# Fitting a nanobody to a DNA-binding protein from Listeriaceae

A surface that mixes aromatic rings with charged side chains makes conflicting demands on a binder. Rings favor close, dry packing, whereas charges need either water or a polar partner. The site considered here, on a DNA-binding protein from Listeriaceae, posed this problem to a nanobody (VHH).

The target, possibly a single domain of the protein, had this sequence: MNEFQVIKTKGEYEPWWFFEDWQSDIEASFTYTEKTEAMTKYLEMARELVGTYPHHAAKKTVLLATWSEDETQYCEECDDDIQTFHGLILFQNGKVYEPTTEEKVLYFSFLEREIEEST

The starting nanobody had this sequence: QVQLVETGGGLVQPGGSLRLSCTASGFTISSYLMRWVRQAPGKGLEWLSGIGALYGFTTYADSVKGRFTISRDNAKNTLYLQMNSLQPDDTAVYFCAASRGGYSPYSVSRRGNDYWGQGTQVTVSS

The two are predicted to dock like this:
């Protein structure tokens, strides 16, 4: 059985870190059995985030972070600035979905700021 | 008791390579965001690289991308930094650090619940 999830997060770091308690950052989650529906939803939400926030970065194509400097606060306890990130994740069967090369070119090019993988 | 111990530093010629190790005791590194930070002589702390907890995705500062590789061996509870193509401006004390959620993965601050090692010296000189 195929299960796809589109997950929107809001937290103090990008969605690709996946701390043990990362689910506490989930704002919304949408579940589909069909890849086309999940990808359509993901891309719709990704375009909205990229249109709302001036900065974005992606890792593994479908781990998106968006942010604005307006949502930065100094944390005295941390002696550091804390940036709020608005994230989007696409899962297939509980794992990060891996788009095909064709899918990346056709659908995801607007998200890529750099080559998404490091060696 | 919680401890991080860095090893593998030393003197190396420009263009050379070193692999740093960071062995943790008292906690499981795969439950934490692990990262490498360095401090060059007379300079502040510079974040270099991090590896995520659950899936182990890696991220690098632009200054080291393509030359340094972060990795971990969960069975040995050890974090690694493979450093290639070293140059004199890579000379620094290198620290590993562990964070739980609630703090930036890019943080160089020693405040909060973060764990830090004592550091290992890397010197790149002709």
């Amino acid at each position: 059985m195929n299960e796809f999830q589109v997950i929107k997060t809001k937290g103090e770091y990008e969605p690709w870190w996946f701390f043990e308690d990362w689910q506490s950052d989930i704002e919304a989650s949408f579940t589909y059995t069909e890849k086309t529906e999940a990808m359509t939803k993901y891309l719709e939400m990704a375009r909205e985030l990229v249109g709302t926030y001036p900065h974005h970065a992606a890792k593994k194509t479908v781990l998106l972070a968006t942010w604005s400097e307006d949502e930065t606060q100094y944390c005295e306890e941390c002696d550091d600035d804390i940036q709020t990130f608005h994230g989007l994740i696409l899962f297939q069967n509980g794992k990060v979905y891996e788009p095909t090369t064709e899918e990346k070119v056709l659908y995801f090019s607007f998200l890529e700021r750099e080559i998404e993988e490091s060696t | 008791q919680v401890q991080l111990v860095e090893t593998g530093g030393g003197l190396v010629q420009p263009g050379g390579s070193l692999r740093l190790s960071c062995t943790a005791s008292g906690f499981t590194i795969s439950s934490y965001l692990m990262r490498w930070v360095r401090q060059a002589p007379g300079k502040g702390l510079e974040w270099l690289s991090g590896i995520g907890a659950l899936y182990g995705f890696t991220t690098y500062a632009d200054s080291v991308k393509g030359r340094f590789t972060i990795s971990r061996d969960n069975a040995k509870n050890t974090l690694y930094l493979q450093m290639n193509s070293l140059q004199p401006d890579d000379t620094a004390v290198y620290f590993c650090a562990a964070s739980r959620g609630g703090y930036s993965p890019y943080s160089v601050s020693r405040r909060g619940n973060d764990y830090w090692g004592q550091g290992t010296q890397v010197t790149v000189s002709s």

All structures and binding effects described here were computed, and none was measured. Residues are numbered sequentially along each chain, without an antibody numbering scheme. Each variant was made from the best design so far and compared with it.

## The CDR2 and CDR3 binding loops

The S107P variant, altered in CDR3, was judged likely to bind the target less avidly than the starting design. Proline restricts the backbone and lacks serine's hydroxyl, but neither design could be placed reliably on the target, so no contact explained the result.

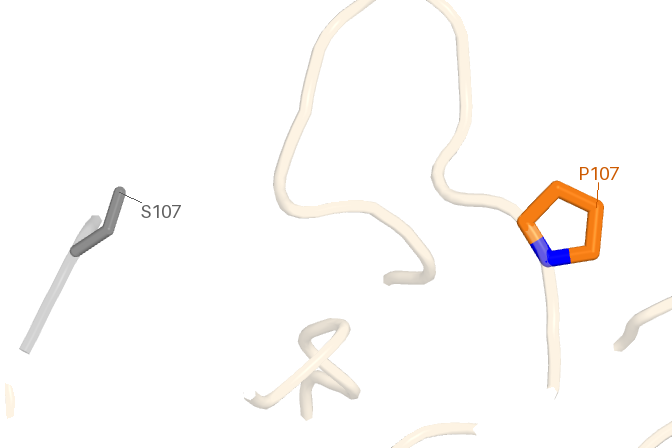
S107P with the old binder laid onto the new pose, the old side chain in gray and the new in orange; target residues, blue in close-ups, are too distant to be drawn here. Here and below, any dashes link polar atoms that lie close in one sampled model; the discussion ignores those that don't recur across predictions.

The G52M mutation in CDR2 would probably have compromised binding. It put a long side chain where glycine had none, but the binding geometry remained uncertain and the cause could not be traced.

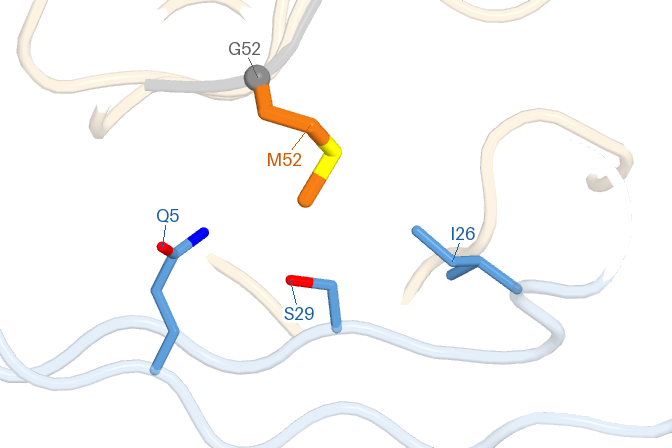
G52M with the old binder laid onto the new pose, showing target Q5, I26 and S29.

Bearing the R100P mutation in CDR3, the nanobody was predicted to bind less strongly. It gave up a positive charge and some backbone freedom, although again there was no dependable model of the complex to interpret. The starting design remained the best so far.

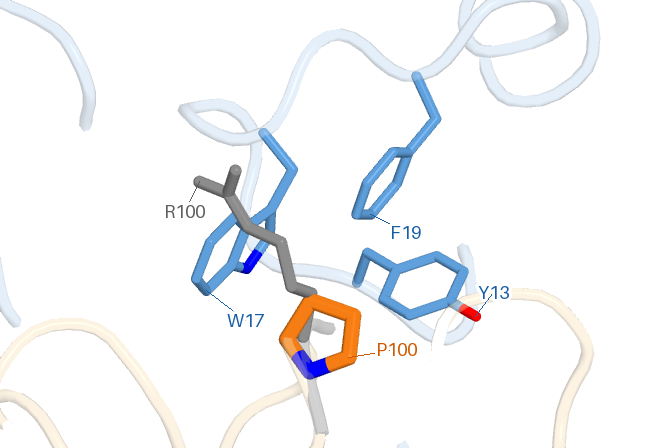
R100P with the old binder laid onto the new pose, showing target Y13, W17 and F19.

In predicted binding, the N113D variant was improved, and it became the best design so far. The nanobody now took up a defined position on the target, yet its new CDR3 aspartate made no consistent contact there. The added negative charge may have acted indirectly, perhaps through the conformation of the loop.

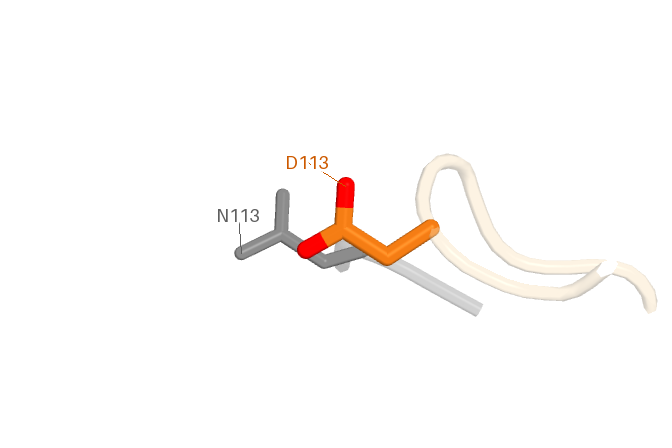
N113D, with no target residue near enough to be drawn.

## Contacts with the target's aromatic rings

The P105I variant was expected to bind far less avidly than the best design so far. In CDR3, P105 had rested against target Y13 and W17, and with isoleucine the complex could no longer be modelled with confidence. Both side chains are nonpolar, so shape was a plausible cause: isoleucine branches next to the backbone and may have fitted poorly against the rings.

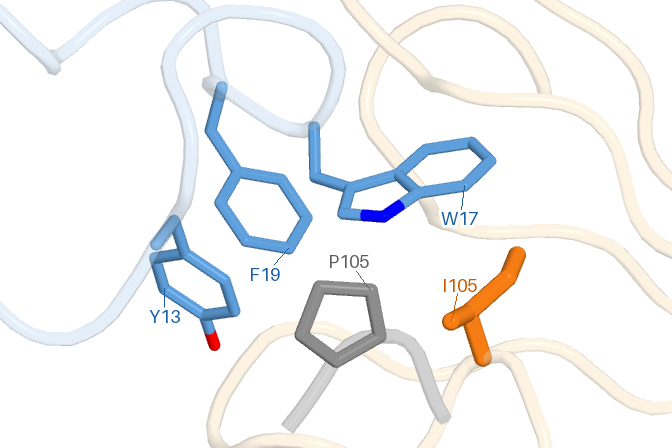
P105I beside target Y13, W17 and F19.

With the Y55F mutation in CDR2, binding was predicted to improve, and the mutation was carried forward. Tyrosine had packed against target F18 and F91 and formed a hydrogen bond to the backbone of G94. Phenylalanine gave up that bond, kept both aromatic partners and added target P15 and V96. Removing the hydroxyl apparently let the ring settle into a nonpolar patch, where packing was worth more than the hydrogen bond.

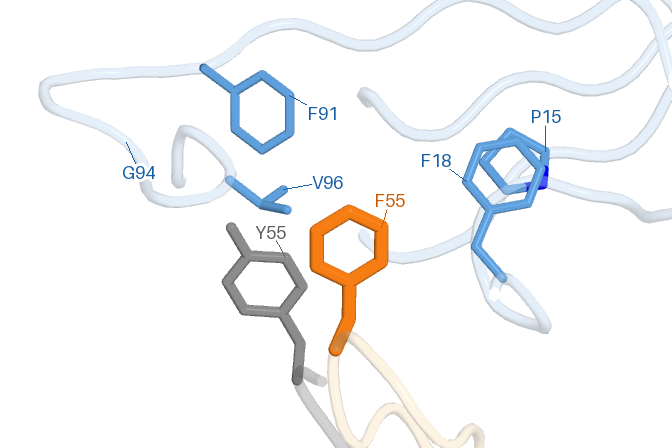
Y55F among target P15, F18, F91, G94 and V96.

Carrying P105W, the nanobody was modelled as binding less strongly, so proline stayed. Tryptophan kept the contact with target W17 but lost that with Y13, and new packing between binder Y103 and target C78 did not compensate. As with isoleucine, a larger side chain seemed a poor fit, although the milder penalty for tryptophan suggested that volume was not the only factor.

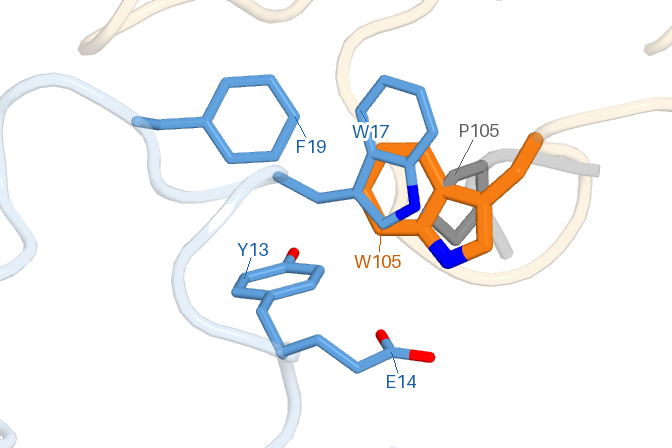
P105W beside target Y13, E14, W17 and F19.

In terms of computed binding, the L54N variant was impaired and was set aside. In CDR2, leucine had lain against target F18, F19 and W22. Asparagine preserved the hydrogen bond between its backbone and that of F18, but packed against F19 and E20. Nearby, binder F55 exchanged its contact with target P15 for one with W22. A polar amide was presumably a poorer cover for this aromatic cluster than leucine's hydrocarbon.

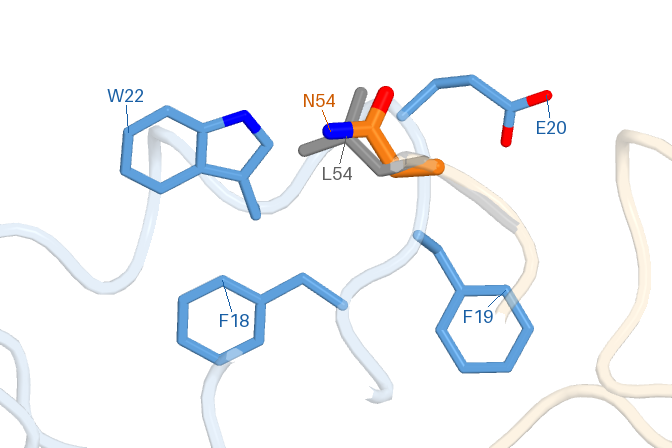
L54N beside target F18, F19, E20 and W22.

## Around target W17

The G50F variant was likely, by prediction, to bind far less avidly than the best design so far. G50 in CDR2 had only grazed target W17, and with phenylalanine there was no longer a reliable binding arrangement. A light contact at glycine does not necessarily mean that there is room for a ring.

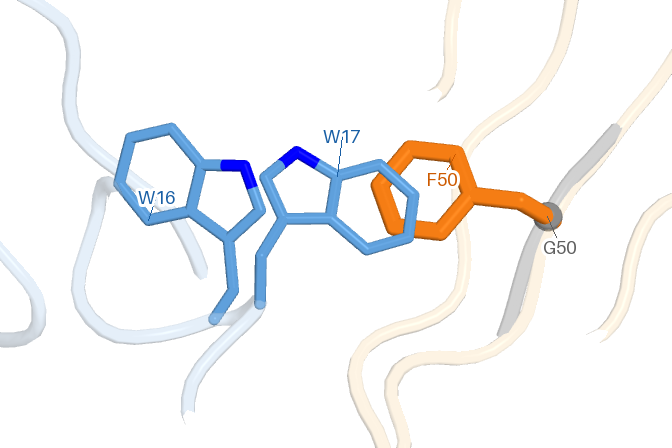
G50F laid onto the earlier design's pose, with target W16 and W17.

Had G50W been adopted, binding would probably have been severely compromised as well. The glancing contact with target W17 again gave way to an uncertain complex. Together, these variants suggested that a large side chain here crowded either the target or neighboring binder residues, and glycine was retained.

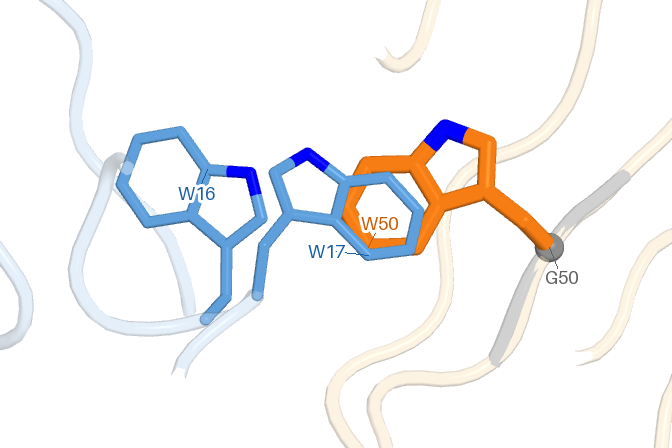
G50W laid onto the earlier design's pose, with target W16 and W17.

Bearing P105A, the nanobody was predicted to bind more strongly, and this variant became the best design so far. Alanine kept proline's contacts with target Y13 and W17. Binder W47, a framework residue, now also reached W17, and binder Y103 met target C78, although the backbone of binder G102 lost a hydrogen bond to Y13. Set beside isoleucine and tryptophan, alanine suggested that a small side chain let the surrounding residues close around the target's rings.

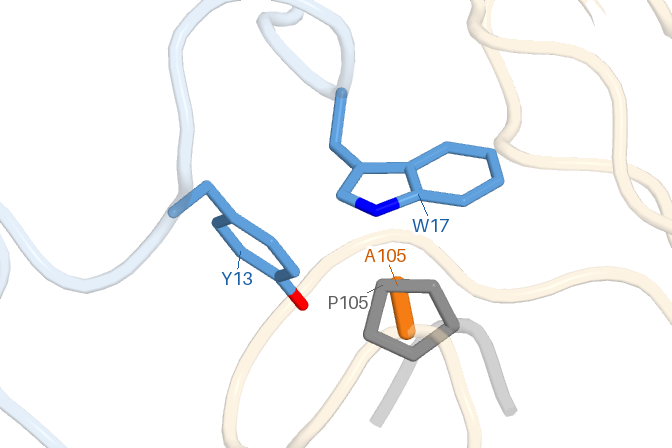
P105A beside target Y13 and W17.

As for the Y106R variant, its predicted binding was greatly impaired. The CDR3 tyrosine had both packed against target W17 and formed a hydrogen bond with it. Arginine merely brushed target W16, and binder W47 lost its hold on W17 too. A flexible, charged chain seemed unable to replace a flat ring with a polar tip, and tyrosine was kept.

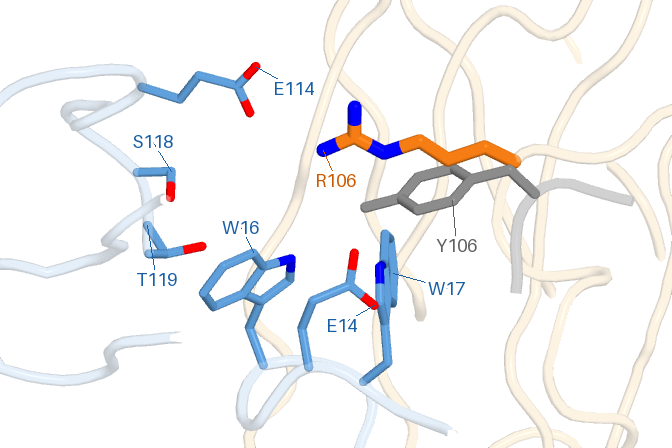
Y106R with target E14, W16, W17, E114, S118 and T119.

## The target loops bearing F19 and Y13

The A53M variant was expected to bind far less avidly than the best design so far and was discarded. At this CDR2 position, methionine touched target F19 just as alanine had. However, binder L54 lost its contact with F19, and binder F55 lost its contact with target P15. The longer side chain may have propped its neighbors away from the surface.

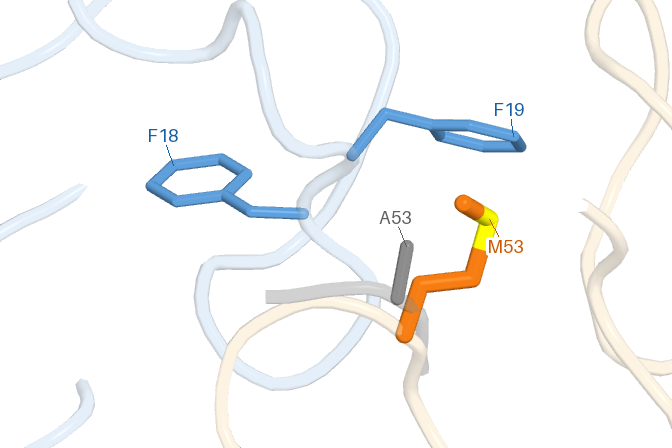
A53M beside target F18 and F19.

With Y103G in CDR3, binding would probably have been improved, and the mutation was carried forward. Glycine gave up tyrosine's packing against target C78 but kept the hydrogen bond from its backbone to target Y13. Meanwhile, L33 in CDR1 gained a contact with Y13. The backbone thus appeared to matter more than the ring, and glycine's flexibility may have eased the fit of the loop.

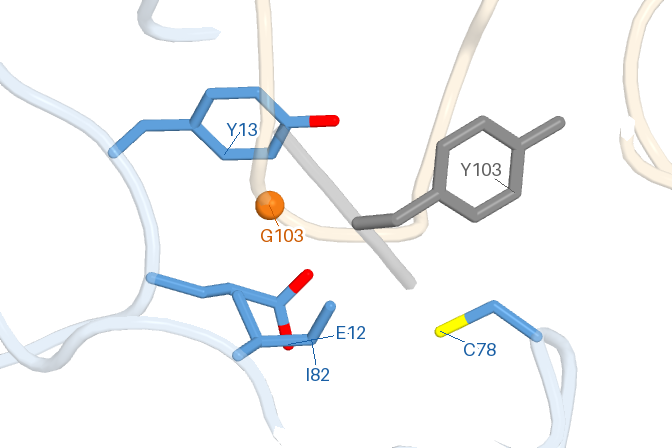
Y103G with target E12, Y13, C78 and I82.

## The surface around target L63 and V96

Carrying F55V, the nanobody was computed to bind far less strongly, so phenylalanine stayed. Its ring had packed against target P15, F91 and V96, whereas valine met W16, K60, L63 and V96 as the nanobody shifted. Binder S31 gained a hydrogen bond between its backbone and that of target E20, but binder L54 left target F19, and binder F57 moved from target K60 and L63 to W17. Valine was probably too short to reach F91, which both tyrosine and phenylalanine had touched.

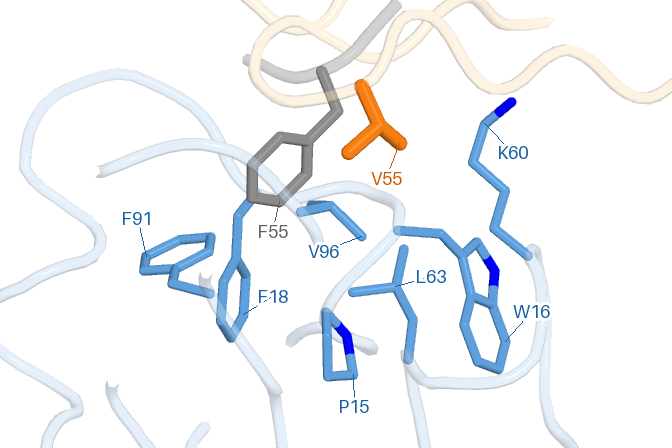
F55V with target P15, W16, F18, K60, L63, F91 and V96.

In modelled binding, the F57Y variant was improved, and this CDR2 mutation was kept. Tyrosine retained phenylalanine's packing against target K59, K60, L63 and V96 but no longer touched W16, to which binder Y106 also lost a hydrogen bond. A hydroxyl may suit the polar surroundings of the lysines, but no new contact appeared to account for the gain.

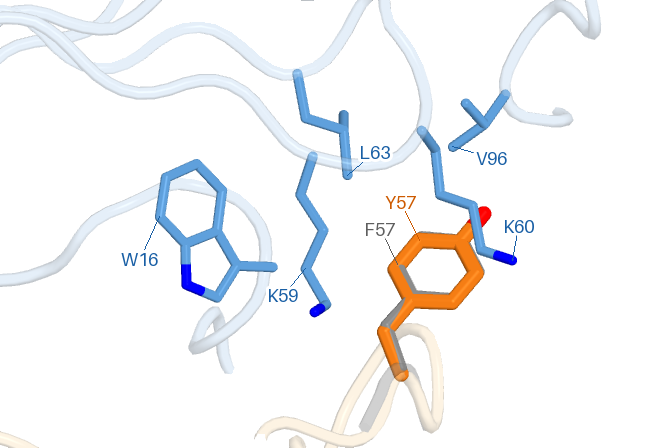
F57Y with target W16, K59, K60, L63 and V96.

## The interface as a whole

The best design overall combined Y55F, F57Y, Y103G, P105A and N113D. It was predicted to bind far better than the starting nanobody, through a confidently modelled interface.

Its sequence was: QVQLVETGGGLVQPGGSLRLSCTASGFTISSYLMRWVRQAPGKGLEWLSGIGALFGYTTYADSVKGRFTISRDNAKNTLYLQMNSLQPDDTAVYFCAASRGGGSAYSVSRRGDDYWGQGTQVTVSS

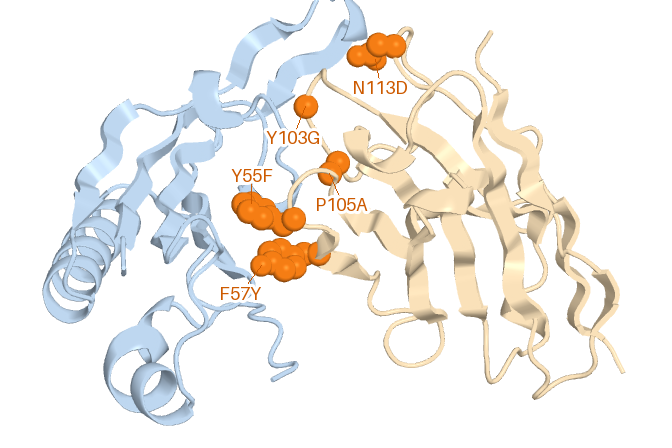
The whole final complex, with the target in pale blue, the binder in pale orange and the side chains that differ from the start as orange spheres.

In CDR2, the predictions favored closely fitted, largely nonpolar side chains. These were a small A53 against target F19, an aliphatic L54 against F18, F19 and W22, and a ring without a hydroxyl at position 55 against P15, F91 and V96. Tyrosine was preferred at position 57, beside the target's lysines, while binder T58 and T59 formed hydrogen bonds to target K59.

In CDR3, they favored a small residue at position 105 and tyrosine at 106, which joined binder L33, W47 and T59 around target W17. The glycines at 101 to 103 offered backbone hydrogen bonds to the target loop bearing E12 and Y13. Binder R100 lay against target F19 and formed a salt bridge with E20, and aspartate was preferred at 113 despite making no steady contact.

The predictions disfavored added bulk at binder positions 50, 52, 53 and 105, proline at 100 or 107, a polar amide at 54, and loss of the ring at 55 or 106. Overall, they favored a binder that covered the target's aromatic rings with a few well-fitted side chains and kept the residues between them small.